The surface of Escherichia coli YeaC covered by this nanobody (VHH) was largely helical. It combined a hydrophobic stretch at the target's N terminus with a later helix presenting a glutamate, several amide side chains and two leucines. All structures and binding effects described here were predicted by computation, and none was measured experimentally.

Target sequence: MNLDDIINSMMPEVYQRLSTAVELGKWPDGVALTEEQKENCLQLVMLWQARHNIEAQHMTIDTNGQMVMKSKQQLKEDFGISAKPIAMFK

Starting nanobody sequence: EVQLVESGGGVVQPGGSLRLSCAASGFTVSTAPMYWYRQAAGIERELIASIIPDELITYADSVKGRFTISRDNSENTMYLQMNSLRAEDTGLYYCVKSVGILSIESPEGNVWGQGTLVTVSS

Computed backbone of the complex, before any changes:
Amino acid sequence: MNLDDIINSMMPEVYQRLSTAVELGKWPDGVALTEEQKENCLQLVMLWQARHNIEAQHMTIDTNGQMVMKSKQQLKEDFGISAKPIAMFK
Amino acid sequence: EVQLVESGGGVVQPGGSLRLSCAASGFTVSTAPMYWYRQAAGIERELIASIIPDELITYADSVKGRFTISRDNSENTMYLQMNSLRAEDTGLYYCVKSVGILSIESPEGNVWGQGTLVTVSS
């Protein structure tokens, strides 16, 4: 088992929970994240985003240098493809 | 100083059970990503279980359904319950505290225990 396996096992609900905890600085029960926990959660969130954004192909930079979300149709195609690898079956 | 001490290894017959303990000092077990690795003779170390705050637990396919990682904050101890043991489970078992999630790819920089030997033989 490697880092990719851990990230691929993260369901979107786990990702959202970690992302929210980082934004608020605390867990759902109100307990504050330590600095180490913030760093670890942020790394997980970033790795999950990079895995799915790379497979999903990707935010683009517009002519103004701003990040632009892909079209609704393109996101559906990317998520459909990416969701299949997330649910790995042996 | 962060330190990890494994215990609970021993000799057991196939189908048997063992519970490994990882006593931690210098940090709180509930706050850090922690792992179990095992190493058989002549083989690279294998990451077999992870527990990452909050509630993210992952197992290698080779142990899934047989091994259970857990922690007890009052004893500051992580556990690995090993059931239905097989000969291929024989090896040196290490507990590990992560220095950061990316350190899984370069585990030498993590904090390692000394290891506890598990031997599964008839």
């Amino acid at each position: 088992m490697n880092l990719d396996d851990i990230i691929n096992s993260m369901m979107p609900e786990v990702y959202q929970r970690l992302s929210t905890a980082v934004e608020l600085g605390k867990w759902p029960d109100g307990v504050a994240l330590t600095e180490e926990q913030k760093e670890n959660c942020l790394q997980l969130v970033m790795l999950w985003q990079a895995r799915h954004n790379i497979e999903a192909q990707h935010m683009t930079i517009d002519t103004n240098g701003q990040m632009v979300m892909k079209s609704k149709q393109q996101l559906k195609e990317d998520f459909g493809i990416s969701a299949k690898p997330i649910a790995m079956f042996k | 100083e962060v330190q990890l001490v494994e215990s609970g290894g021993g000799v057991v017959q196939p189908g048997g059970s063992l519970r490994l303990s990882c006593a931690a000092s210098g940090f709180t077990v509930s706050t850090a990503p922690m792992y179990w690795y095992r190493q058989a003779a002549g083989i690279e170390r294998e990451l077999i279980a992870s527990i990452i705050p909050d509630e993210l637990i992952t197992y290698a396919d080779s142990v899934k359904g047989r091994f259970t990682i857990s922690r007890d904050n009052s004893e500051n101890t992580m556990y690995l319950q090993m059931n239905s043991l097989r000969a291929e489970d024989t090896g040196l078992y290490y507990c590990v505290k992560s220095v950061g999630i990316l350190s899984i790819e370069s585990p030498e920089g993590n904090v390692w225990g000394q290891g506890t030997l598990v031997t599964v033989s008839s």

Residues are numbered sequentially along each chain, not by an antibody scheme, and belong to the binder unless assigned to the target. At the start, CDR1 lay against target Q37 and N40, and CDR2 against target M1, I6, S9, M10 and W27. CDR3 covered target L3, N40, Q43, L44 and L47, and its K97 formed a salt bridge with target E36. Each trial was built on, and compared with, the best design so far, called the parent.

## Trial 1: P53I

P53 in CDR2 only grazed target L18, W27, Q37 and C41. With isoleucine there, the design ranked better and became the parent. I53 packed against target L18 and the I101 backbone gained a hydrogen bond to target N40, while D54 lost contact with target W27. The longer aliphatic side chain probably reached a hydrophobic patch that proline had left poorly covered.

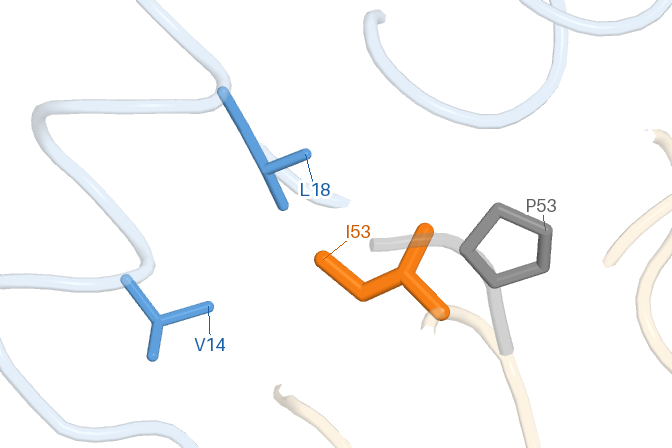
P53I near target V14 and L18, with the old binder laid onto the new pose; the old side chain is gray, the new one orange and target residues blue. Here and below, any dashes link polar atoms that lie close in one sampled model; the discussion ignores those that don't recur across predictions.

## Trial 2: P33L, E55V, T58N

P33 in CDR1 rested on target N40. In CDR2, E55 formed a salt bridge with target R17, and T58 touched target M1 and I6 while hydrogen-bonding to target S9. The triple mutant ranked worse. L33 and N58 kept the old contacts, but V55 exchanged the salt bridge for packing on target V14, and I53 left target L18. These losses may have outweighed new framework contacts with target A87 and F89.

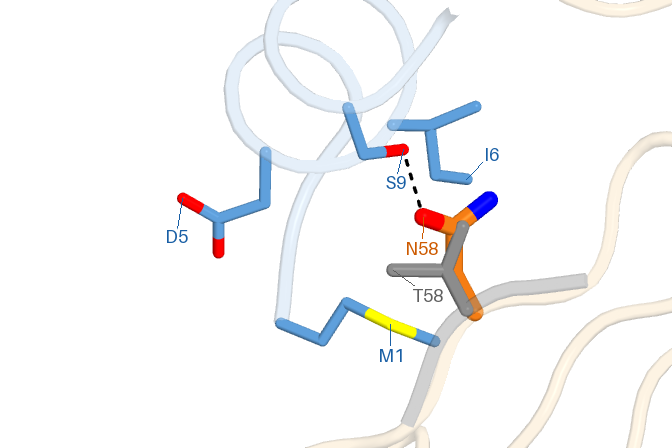
T58N beside target M1, D5, I6 and S9.

## Trial 3: T58Y

Tyrosine replaced T58, the CDR2 residue set against target M1, I6 and S9. The result was expected to be a weaker binder. Y58 packed against target M1, D5 and I6 and hydrogen-bonded to target D5 instead of S9. Although CDR3 also gained contacts, the ring may have been too bulky to sit comfortably against the N-terminal helix.

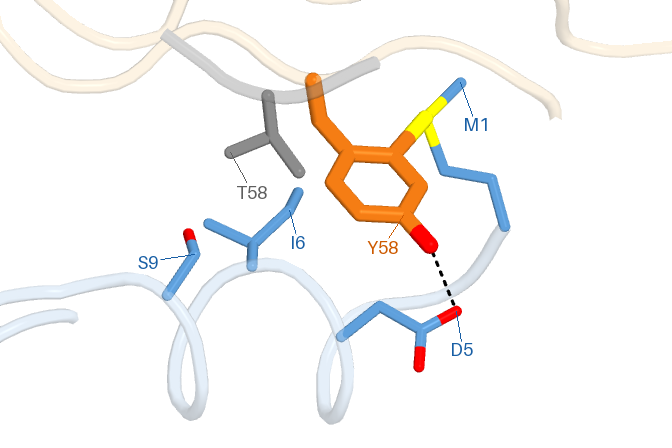
T58Y beside target M1, D5, I6 and S9.

## Trial 4: T58S, I101V, E105L

T58, which contacted target M1, I6 and S9, changed together with two CDR3 residues. I101 packed against target Q43 and L44, with backbone hydrogen bonds to target N40 and Q43, whereas E105 only brushed target L3. This combination ranked worse. S58 lost target I6, V101 shifted its packing from target Q43 to N40, and L105 settled on target L3. Trimming two interface side chains possibly cost more than the leucine returned.

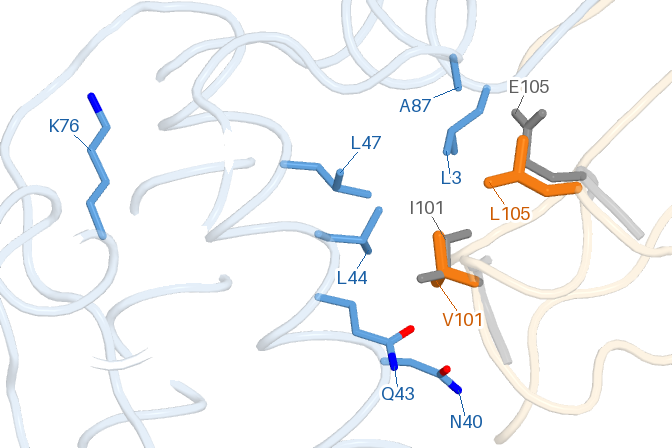
I101V and E105L, with target residues including L3, N40, Q43 and L44.

## Trial 5: L56Y

L56 in CDR2 lay against target I6 and M10. Its replacement by tyrosine ranked worse. Y56 touched target I6, S9 and M10 and hydrogen-bonded to the target backbone at I6 and M10. However, the hydrogen bonds from T58 to target S9 and from I101 to target N40 disappeared, suggesting that accommodating the ring disturbed the interface elsewhere.

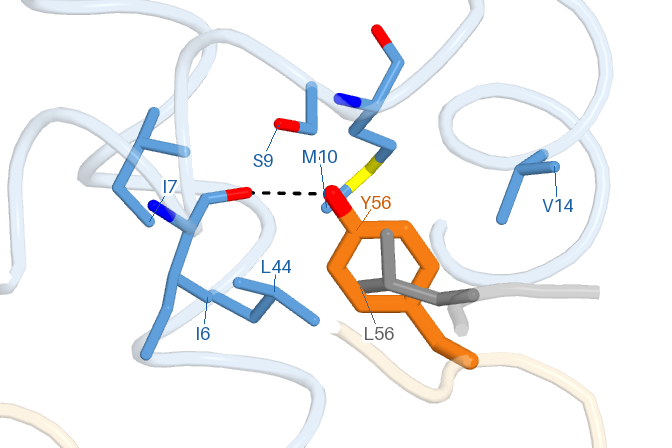
L56Y among target residues including I6, S9 and M10.

## Trial 6: T58S, I101V, E105R

Arginine replaced E105 at the edge of target L3, alongside the shortening of T58 (on target M1, I6 and S9) and I101 (on target N40, Q43 and L44). A weaker binder was expected. S58 retained its contacts, V101 lost the backbone hydrogen bond to target N40, and R105 lay on target I86 and F89. The pair of mutations shared with trial 4 was a plausible cause, though it was not isolated.

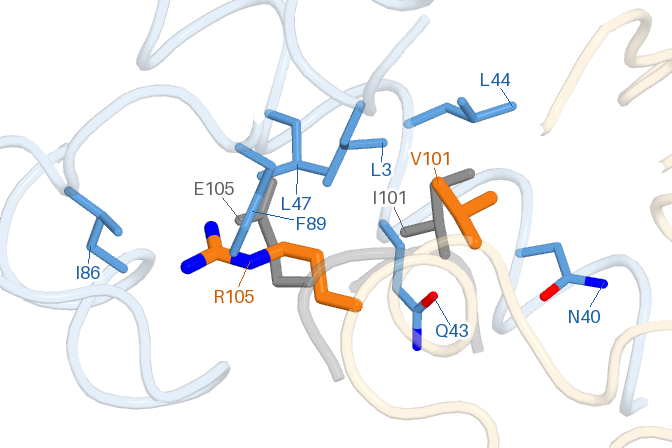
I101V and E105R, with target residues including N40, Q43, L44, I86 and F89.

## Trial 7: T58S

Here the only change was the removal of a methyl group from T58, next to target M1, I6 and S9. The ranking was essentially unchanged, and the parent was retained. S58 kept only the contact with target M1, which suggested that the hydrogen bond to target S9 contributed little.

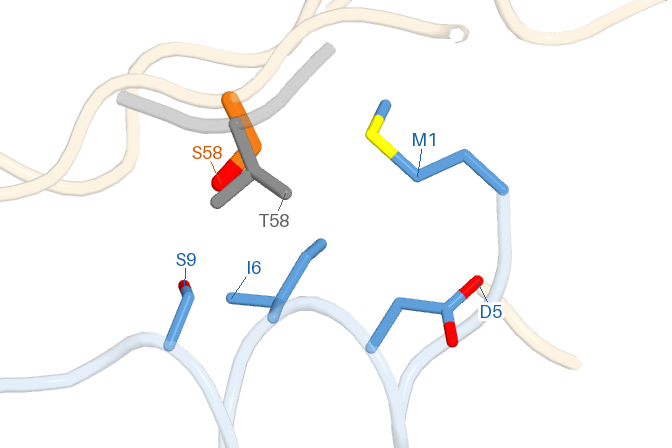
T58S beside target M1, D5, I6 and S9.

## Trial 8: I52F

I52 in CDR2 made only marginal contact with target I6 and L44. The phenylalanine variant ranked about level with the parent and was not adopted. F52 reached target L18, N40, C41 and L44, but I101 came off target L44 and L102 off target Q43. The ring appeared to redistribute packing between the loops without a net benefit.

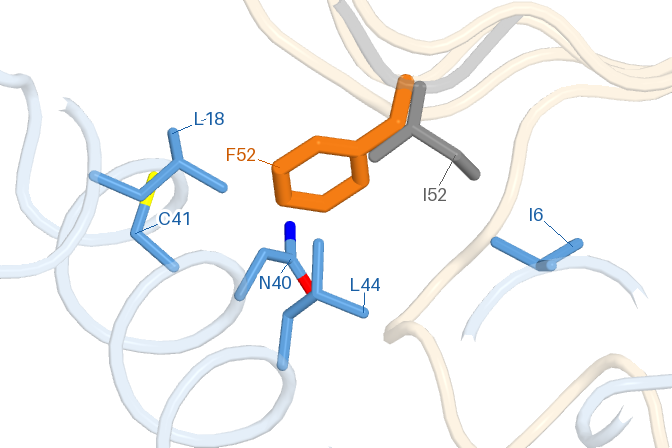
I52F among target I6, L18, N40, C41 and L44.

## Trial 9: I104L

I104 in CDR3, which skimmed target N2, L3 and I6, became leucine. Predicted binding stayed about the same, and the parent stood. L104 packed against target L3, and neighboring CDR3 residues picked up contacts with target L47, K76 and I86. The two isomers probably served this hydrophobic spot similarly well.

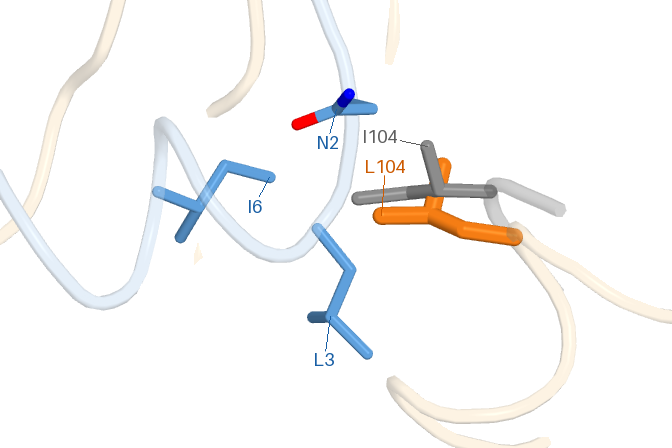
I104L beside target N2, L3 and I6.

## Trial 10: T58V

Valine put a methyl in place of the hydroxyl of T58, which touched target M1 and I6 and hydrogen-bonded to target S9. The design ranked slightly better and was carried forward. V58 kept the packing without the hydrogen bond, while L56 gained contact with target S9 and I104 with target L3. Taken with the serine and tyrosine results, this suggested a mild preference for a compact, nonpolar side chain.

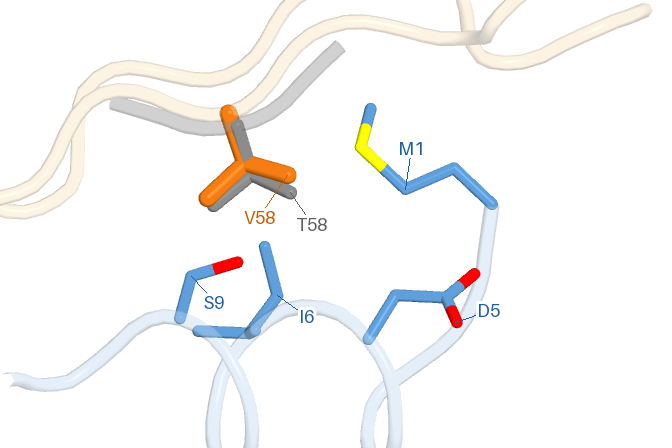
T58V beside target M1, D5, I6 and S9.

## Trial 11: I101V

In the new parent, I101 lay on target Q43 and L44, with a backbone hydrogen bond to target N40. Shortening it to valine made no appreciable difference to the ranking, and isoleucine stayed. V101 preserved all three interactions, so the extra carbon seemed dispensable here. New framework contacts with target F89 and K90 brought no evident advantage.

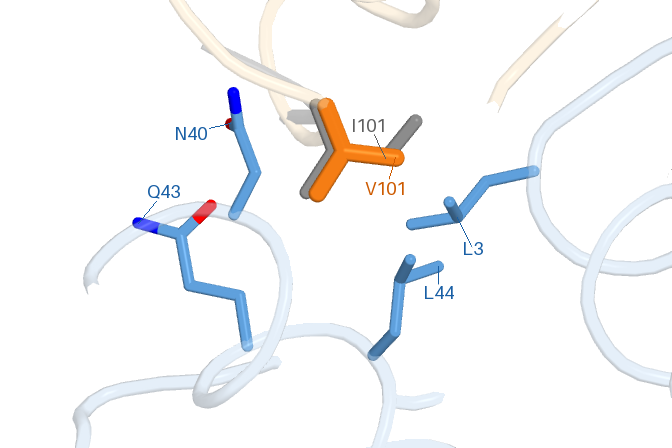
I101V near target L3, N40, Q43 and L44, with the old binder laid onto the new pose.

## Trial 12: A32S, S98A, I101V

A32 in CDR1 and S98 in CDR3, both scarcely in reach of target E36, were mutated along with I101, which engaged target N40, Q43 and L44. The variant was expected to be a weaker binder. S32 hydrogen-bonded to target E36, A98 remained peripheral, and V101 kept its backbone hydrogen bond while packing against target N40 and L44. These contacts did not clearly explain the decline.

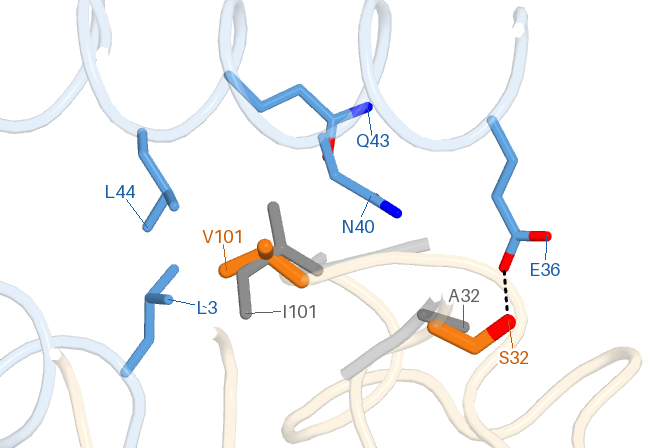
I101V and A32S, with target L3, E36, N40, Q43 and L44.

## Trial 13: A32S, I104L, E105R

A32 sat at the fringe of target E36. I104 and E105 both rested on target L3, and E105 also hydrogen-bonded to its backbone. Together the three mutations ranked better, giving a new parent. S32 hydrogen-bonded to target E36, L104 and R105 packed against target L3, and I101 gained a backbone hydrogen bond to target Q43. The added polar contacts may have helped, but the S32 bond had also formed in trial 12, and no single mutation could be credited.

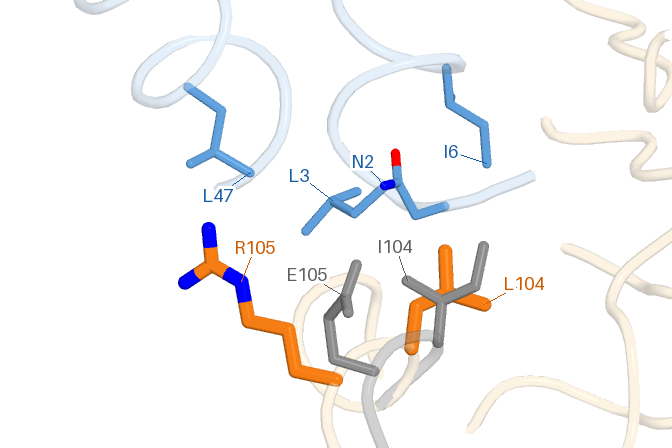
E105R and I104L, with target N2, L3, I6 and L47.

## Trial 14: L104V

L104, in contact with target L3, was shortened to valine. The mutant ranked worse. V104 touched target N2 and L3, but R105 left target L3 for the backbone of target E77, and L102 exchanged target Q43 for L75. A longer side chain, whether leucine or isoleucine, may have held this part of CDR3 in a more favorable position.

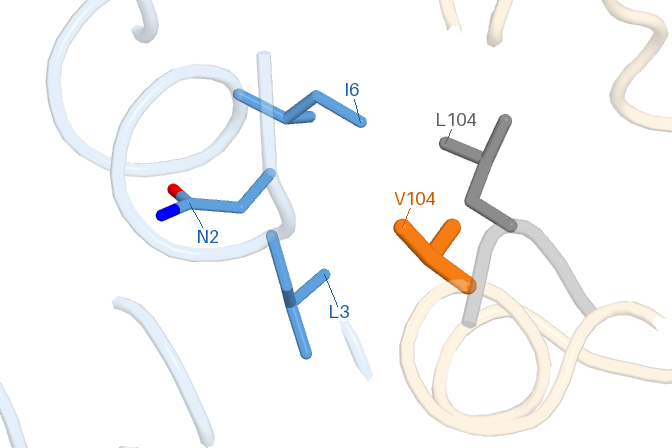
L104V beside target N2, L3 and I6.

## Trial 15: P33A, S98A, G109K

P33 packed against target N40, S98 lightly touched target E36 and N40, and G109 in CDR3 had no consistent target contact. The mutant was expected to be a stronger binder and became the parent. A33 and A98 made only glancing contacts, and K109 no stable one. Elsewhere, T31 gained target T34 and L56 gained target L44, while I52 lost target I6 and I101 its hydrogen bond to target N40. The benefit may have come indirectly through loop shape, and could not be assigned to one mutation.

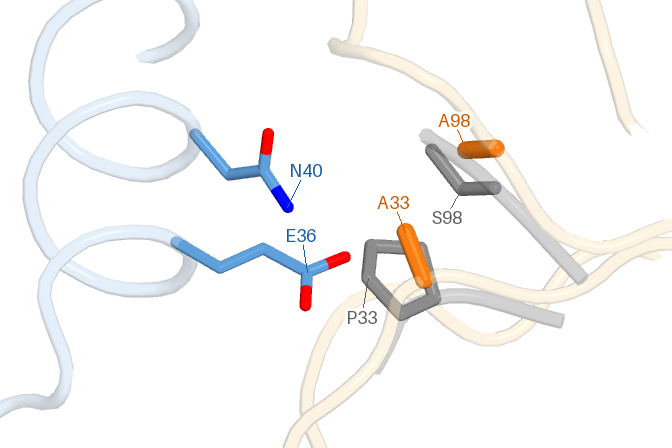
P33A and S98A near target E36 and N40.

## Trial 16: I52Y, L56I, A98N

I52 and L56 both contacted target L44, L56 also met target M10, and A98 bordered target E36. With all three changed, the design ranked far worse. No reliable binding arrangement was predicted, so new contacts could not be assigned. Crowding around target L44 was one possibility, although phenylalanine had been tolerated at position 52 in an earlier parent.

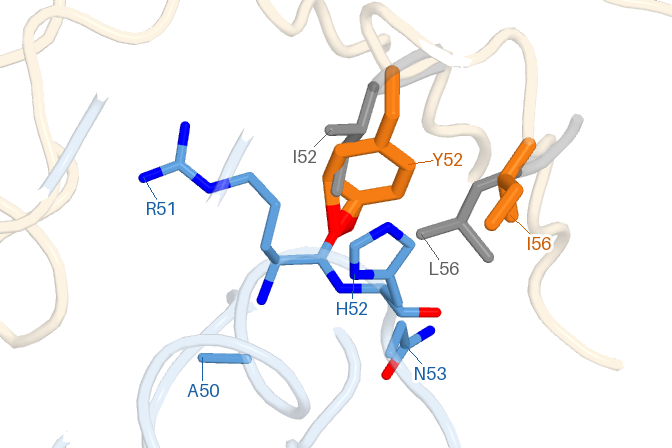
I52Y and L56I with target A50, R51, H52 and N53, the old binder laid onto the new pose.

## Trial 17: S50V, K97R, L102K

S50 in CDR2 grazed target M1 and I6, and K97 paired with target E36. L102 in CDR3 lay on target Q43 and L47, with a backbone hydrogen bond to the former. A far weaker binder was expected from these mutations. V50 packed against target M1 and I6 and R97 kept the salt bridge, but K102 gave up the leucine's contacts for a hydrogen bond to the backbone of target F79. Placing a charge at a hydrophobic contact was a likely cause, though it was not tested alone.

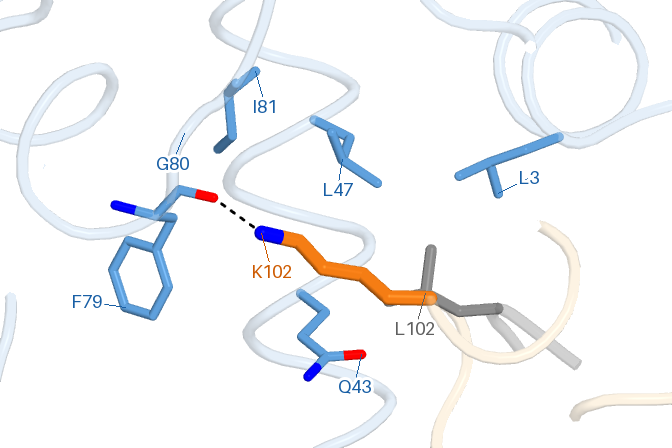
L102K with target residues including Q43, L47 and F79.

## Trial 18: R105V

R105, which leaned on target L3, became valine. The design ranked about the same, and arginine was kept. V105 hardly reached target L3, suggesting that neither this contact nor the positive charge was essential.

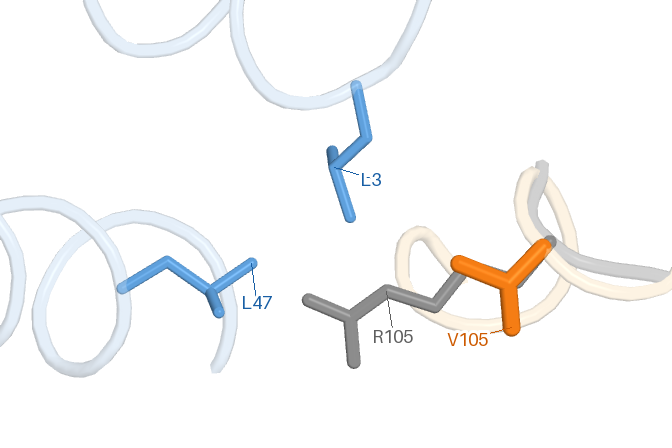
R105V near target L3 and L47.

## The resulting design

The best design was that of trial 15, carrying A32S, P33A, P53I, T58V, S98A, I104L, E105R and G109K. It ranked far better than the starting nanobody, and its interface was predicted with moderate confidence.

Final sequence: EVQLVESGGGVVQPGGSLRLSCAASGFTVSTSAMYWYRQAAGIERELIASIIIDELIVYADSVKGRFTISRDNSENTMYLQMNSLRAEDTGLYYCVKAVGILSLRSPEKNVWGQGTLVTVSS

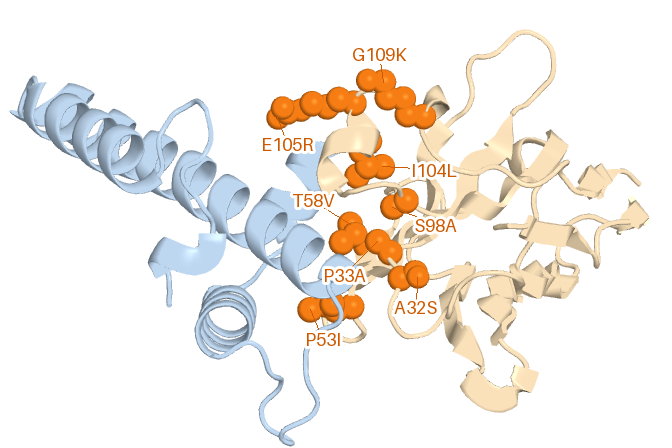
The whole final complex, with the target in pale blue, the binder in pale orange and side chains that differ from the start as orange spheres.

The predictions favored an aliphatic CDR2 face, with I53 on target L18, V58 on target M1, I6 and S9, L56 on target M10 and L44, and I52 on target L44. Only P53I and, slightly, T58V improved the ranking as single mutations. In CDR3, the favored arrangement placed hydrophobic I101 and L102 along target N40, Q43, L44 and L47, with backbone hydrogen bonds to target Q43, and a leucine-sized residue at 104 on target L3. K97 paired with target E36, T31 met target T34 and Q37, and framework L47 covered target M1, while position 105 accepted either arginine or valine.

The predictions disfavored tyrosine at 56 or 58 and shortening of residue 104, even when new contacts formed. Less certainly, because the mutations came in groups, they argued against lysine at 102, loss of the E55 salt bridge, shortening 58 and 101 together, and combining I52Y, L56I and A98N.